# Designing a nanobody against an outer membrane lipoprotein-sorting protein

The target is a bacterial outer membrane lipoprotein-sorting protein: MGASNEFIEEYNSVRLNDEKKEGRACYKLELTRKPESSAGYSRLVVWVDKEYLVPLMIDYYHDDDPELWEKQLILSEIQLIDGIYTPMKVVMYNKLDATHTSMEITDITYEVDLPDDLFTEMGMQK

The starting nanobody, numbered sequentially and not by an antibody scheme, is: QVQLVESGGGSVQPGESLRLSCQASGRNIRLFDMAWYRQAPGKQRELVARISLDGDTKYGDSAWGRFTISRDNTRNTVYLQMTSLNVEDTAVYYCNGENPAVIRGGSLASYWGRGTQVTVSS

Structure prediction before any mutation:
């Protein structure tokens, strides 16, 4: 049965007011873990580039406390590789201990399949 | 599309060790947060161990001190080394991955394997 390729929607989403990040227009989404989900973060805030349809920034909130900002992922240096917009630099900040990890991705092509309905009006705006 | 396939489960006696593997295919897991969960019959699925894309690890209470999660991004594989197993560790163990670069249905992509059975009996 399809368990080995199972995709599960672990979060409910609400669209917040749009914002700019690094001069780029973004959708802003708030993802709240579903009651039945065992996903590792209670809440995420995601900024999705409107032109490229990839995340540029994600704030992660602690498993046990949706007000505790734990980590921030920043994706940058977007390049078009094999028809797919690909972040070539990724930085994860740990807000609890004020550390970070940077990775440069020069030889990896992402495959991103974003369904059209992701960007239809789904949440309360303004 | 990402597929996760667990292996290495089996039957062992209390005090023994097992190493589980989770082979990913379809995409490189370098930017995934990866995890192992388990579910015993009649119980809720619970976290065993998580390893973030930055290498940060977190362990569930039942696994602390006995299990070690690790990842090998060049082999696209995540491991769970289990030691000092006891009968309460009997469960189906599931590999999980979350990909922040994919948002689908208004949610982050989360992928689950089919699980591998671990049975600890005397």

All structures and binding effects here come from computation, not experiment.

## CDR3 and the CDR2 salt bridge

The first mutant, Pro100Gln in CDR3, gives a large predicted loss. In the parent sequence, the best design so far, Pro100 rests against target Leu73, whereas the mutant cannot be placed reliably on the target. In this background, a flexible, polar glutamine may cost both nonpolar contact and loop rigidity.

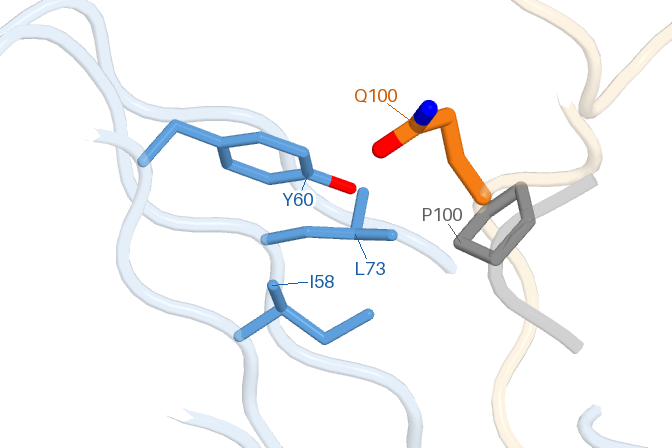
Pro100Gln is overlaid on the parent pose, with the old side chain gray, the new one orange, and target Ile58, Tyr60 and Leu73 blue. In every panel, a dashed line is a polar contact in that particular model; only those that persist from model to model count as bonds in the text.

Ser107Asp, also in CDR3, ranks about level with the parent sequence and is not kept. Serine lies against target Glu9 and Tyr11 and hydrogen-bonds to the Tyr11 backbone. Aspartate preserves these contacts and also bonds to the backbone of target Glu10, but placing a negative charge beside glutamates may cancel the benefit.

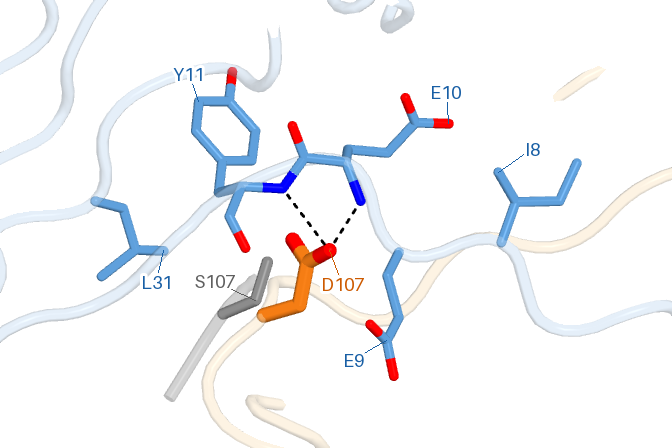
Ser107Asp is shown with target Glu9, Glu10 and Tyr11.

Combining Leu31Phe, Asp54Lys, Ser107His and Leu108Met is expected to hurt greatly. In the parent sequence, CDR1 Leu31 nestles among target Val90, Ile105 and Tyr110, CDR2 Asp54 forms a salt bridge with target Lys71, and CDR3 Leu108 meets target Leu44. Charge reversal beside that lysine is a plausible cause, but no dependable pose emerges and the changes cannot be judged separately.

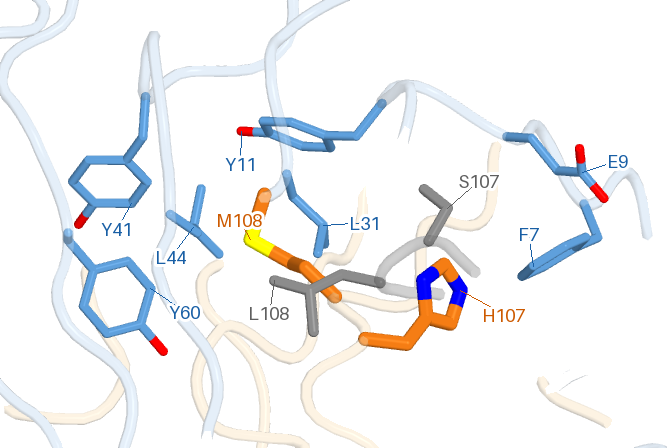
Ser107His and Leu108Met are overlaid on the parent pose near target Glu9, Tyr11 and Leu44.

Asp54Gln alone ranks lower. Besides pairing with target Lys71, the aspartate touches target Met92 and Thr101. The mutant's contacts are uncertain, but a neutral amide cannot form a salt bridge, which suggests that the charge matters.

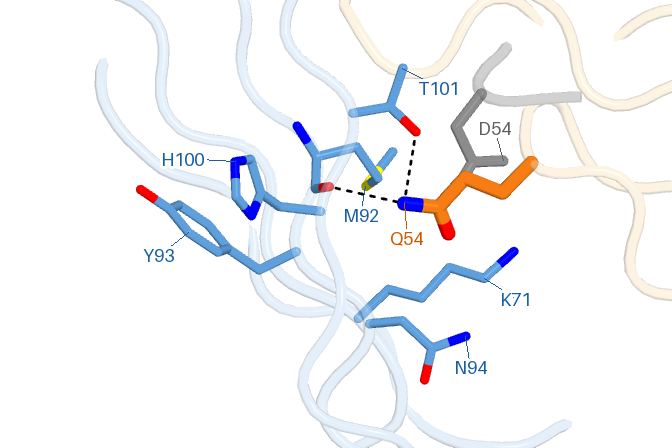
Asp54Gln is shown with target Lys71, Met92 and Thr101.

A large predicted loss follows from Leu108Lys. Leucine makes a hydrophobic contact with target Leu44, while lysine leaves the binding mode unresolved. Burying a charge on this nonpolar surface is probably costly.

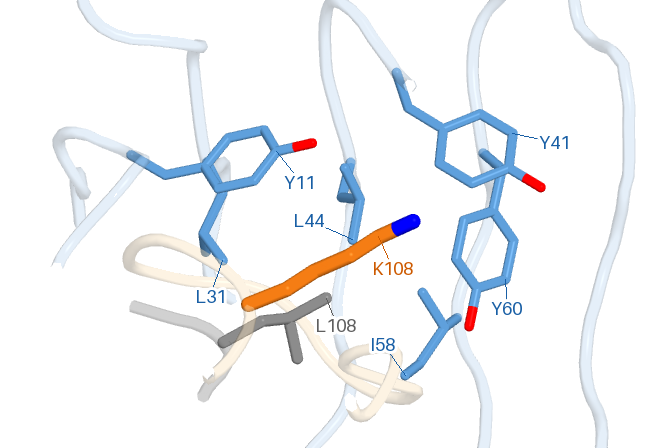
Leu108Lys is overlaid on the parent pose among target Leu31, Leu44 and Ile58.

The Asp54His mutant ranks far lower and has no trustworthy pose. Like glutamine, histidine offers target Lys71 no negative charge, and its ring may also fit poorly beside target Met92.

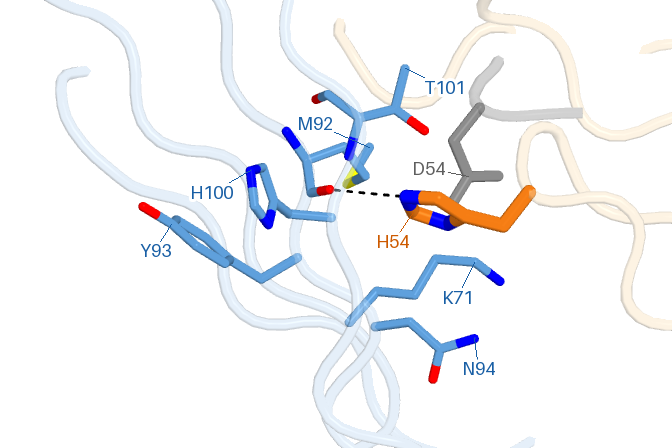
Asp54His is shown with target Lys71, Met92 and Thr101.

## CDR3 along the target's N-terminal segment

Ala109Ile is predicted to be roughly neutral, and alanine stays. Alanine touches target Phe7, whereas isoleucine lies against target Glu6 and Ile8, and binder Ser107 loses its packing on target Glu9 and Tyr11. The larger side chain seems merely to trade contacts.

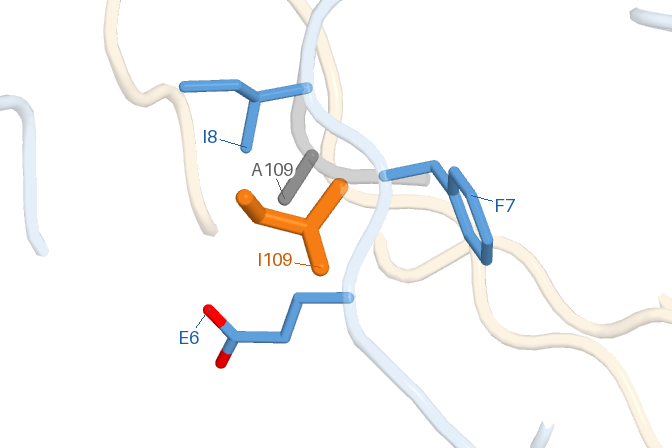
Ala109Ile is shown with target Glu6, Phe7 and Ile8.

Together, the CDR3 changes Asn99Ser, Gly105Ile, Ser107Asp and Ser110Asp bring a large predicted loss. In the parent sequence, Asn99 has no stable partner, Gly105 only grazes the target, and Ser110 makes a main-chain hydrogen bond with target Ile8. The mutant cannot be positioned with confidence. Extra negative charge near an acidic segment, or loss of glycine's flexibility, could be responsible, although Ser107Asp alone is tolerated.

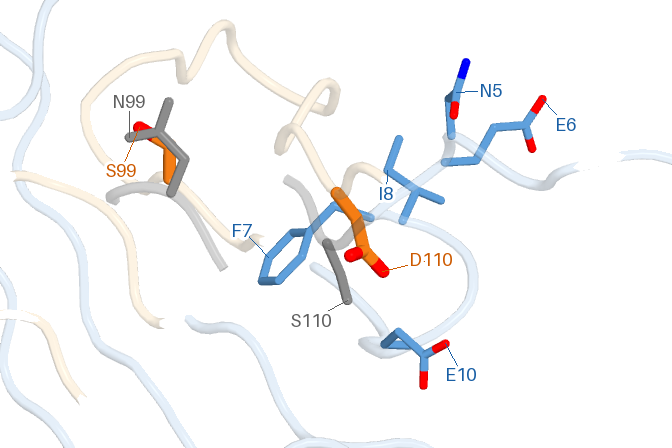
Ser110Asp and Asn99Ser are shown with target Glu6, Phe7, Ile8 and Glu10.

A mutant carrying Arg27Asp, Asp33Gly, Ala109Lys and Ser110Leu ranks far lower, so the parent sequence is still the starting one. Before the changes, CDR1 Arg27 lies against target Glu111 and CDR1 Asp33 hydrogen-bonds to target Tyr41. Afterwards, the pose is uncertain. Repulsion from the glutamate, the missing hydrogen bond and disturbance of CDR3 along target Phe7 and Ile8 might each contribute.

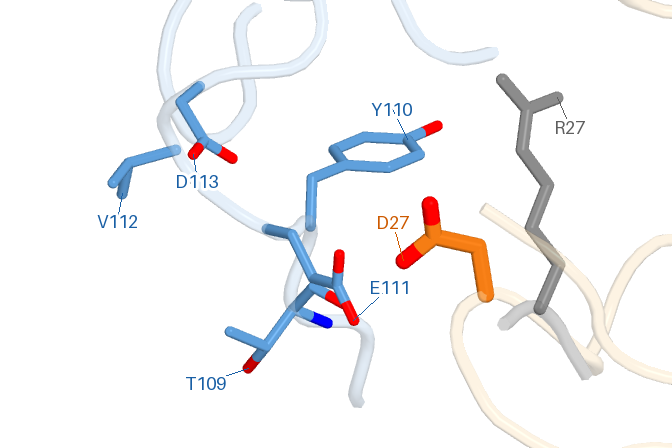
Arg27Asp is shown with target Tyr110, Glu111 and Asp113.

## Around target Tyr41 and Tyr11

Arg50Phe in CDR2 gives a large predicted gain and enters the parent sequence. Arginine lies against target Gly40, while phenylalanine meets target Tyr41, whose aromatic ring plausibly suits another ring better than a long, charged chain.

The pose also shifts. Framework Leu47 replaces framework Tyr37 against target Ser38, at the cost of the tyrosine's hydrogen bond. Binder Lys58 moves its salt bridge from target Asp63 to Glu70 and bonds to the target Gly40 backbone. Some of the gain may come from this rearrangement.

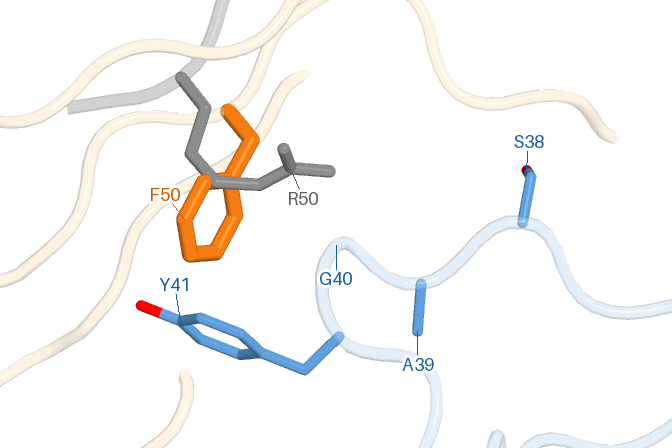
Arg50Phe is shown with target Ser38, Ala39, Gly40 and Tyr41.

Glu98Ile in CDR3 is expected to help and is carried forward. Glutamate only brushes target Tyr11, and isoleucine makes no lasting contact, so the contacts do not explain the result. Removing a negative charge near the target's acidic N-terminal segment is one possibility.

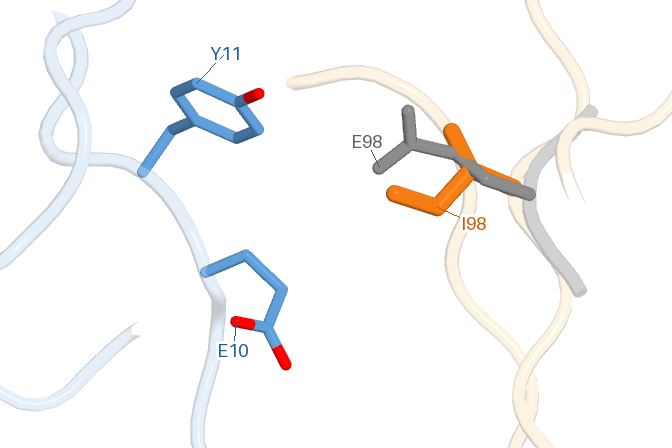
Glu98Ile is shown with target Glu10 and Tyr11.

## The loops on the target's hydrophobic strands

With Arg30Lys, Asp33Tyr, Ser52His and Ile103Leu, the mutant ranks far below the updated parent sequence. There, CDR1 Arg30 and Asp33 make only glancing contact, CDR2 Ser52 hydrogen-bonds to target Lys71, and CDR3 Ile103 sits against target Val48 and Pro55. The new rings may crowd the interface, or leucine may fit less well than isoleucine, but without a reliable pose or separate mutants the cause remains open.

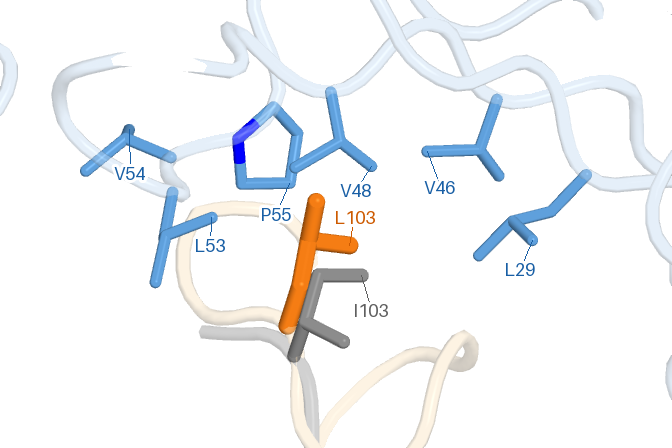
Ile103Leu is overlaid on the parent pose among target Leu29, Val46, Val48 and Pro55.

Arg27Gly, Arg30Val, Pro100Gln and Arg104Lys together give a predicted gain, and all join the parent sequence. Where Arg30 skims target Met103 and Glu104, valine settles against Met103 and Ile105, a good match for a small hydrophobic side chain. Gln100 exchanges proline's contact with target Leu73 for a hydrogen bond to target Tyr60. Gly27 and Lys104 remain peripheral, like the arginines they replace. Binder Asn28 gains contact with target Ile108, while binder Leu31, Leu53 and Leu108 lose contact with target Val90, Met103 and Val46, respectively.

Pro100Gln alone is a large predicted loss in the starting design. The intervening changes may now let glutamine reach a partner, or its companions may outweigh a remaining cost. No single change can take the credit.

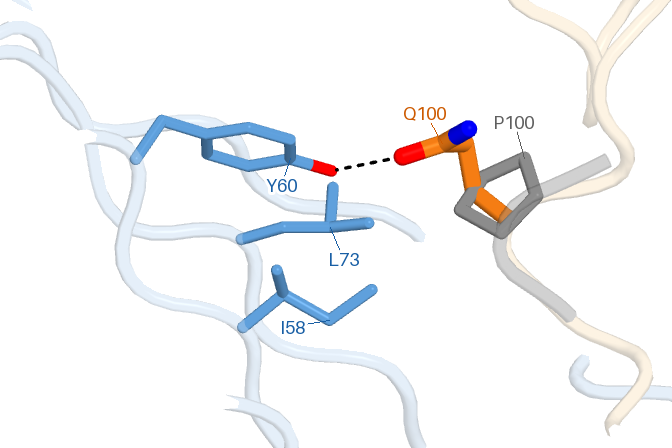
Pro100Gln is shown with target Ile58, Tyr60 and Leu73.

The combination of Gly26Val, Leu53Val, Lys58Leu and Lys104Trp is expected to hurt greatly and is dropped. In the parent sequence, CDR2 Leu53 rests on target Leu73 and Met92, and Lys58 again pairs with target Asp63, while binder Gly26 and Lys104 hardly reach the target. The mutant has no convincing pose. Shortening the leucine and removing the salt bridge are possible causes, as is added bulk at the periphery.

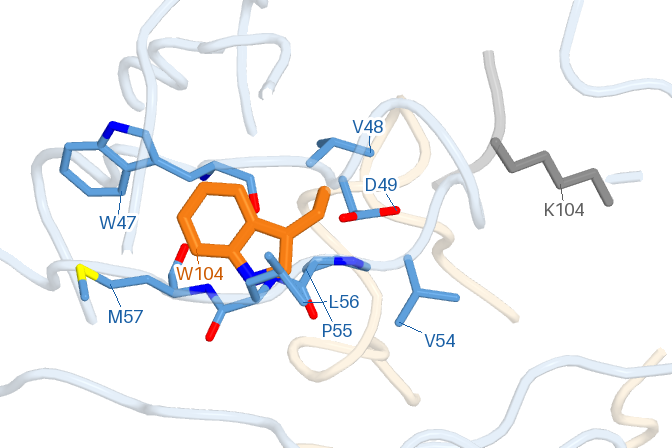
Lys104Trp is overlaid on the parent pose near target Val48, Val54 and Pro55.

Gly105Ala in CDR3 ranks lower, so glycine is retained. Glycine lightly touches target Leu118, Glu121 and Met122. Alanine holds no steady contact, and the pose shifts, bringing binder Ile98 against target Glu10. The loop may depend on glycine's small size or backbone freedom.

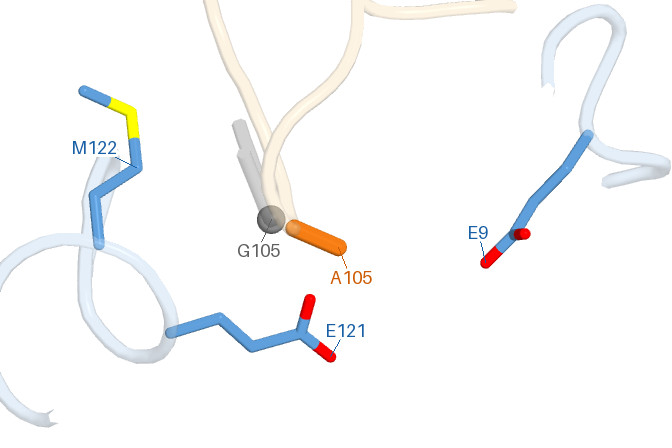
Gly105Ala is shown with target Glu9, Glu121 and Met122.

## The interface as a whole

The best design ranks far higher than the start and carries Arg27Gly, Arg30Val, Arg50Phe, Glu98Ile, Pro100Gln and Arg104Lys: QVQLVESGGGSVQPGESLRLSCQASGGNIVLFDMAWYRQAPGKQRELVAFISLDGDTKYGDSAWGRFTISRDNTRNTVYLQMTSLNVEDTAVYYCNGINQAVIKGGSLASYWGRGTQVTVSS

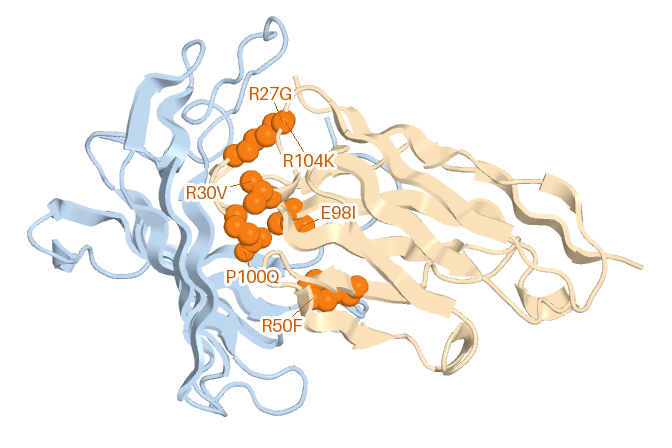
The final complex shows the target in pale blue and the binder in pale orange, with side chains that differ from the start as orange spheres.

The predictions favor a binder that covers the target's hydrophobic strands with nonpolar side chains. Binder Val30 and Leu31 meet target Ile105, binder Leu53 meets target Leu73 and Met92, binder Ile103 meets target Leu29, Val48 and Pro55, and binder Leu108 meets target Leu31 and Ile58.

Single changes give the firmest guidance. On the binder, they favor phenylalanine at 50 against target Tyr41, a negative charge at 54 for target Lys71, leucine over lysine at 108, isoleucine over glutamate at 98, and glycine at 105. The modelled interface also pairs binder Lys58 with target Asp63 and binder Gln100 with target Tyr60, although the lysine is never tested alone and the glutamine is accepted only alongside other changes.

The predictions argue against putting charge on the hydrophobic surface, removing the acid at 54 or enlarging residue 105. They show no benefit from aspartate at 107 or isoleucine at 109, despite the new contacts these make.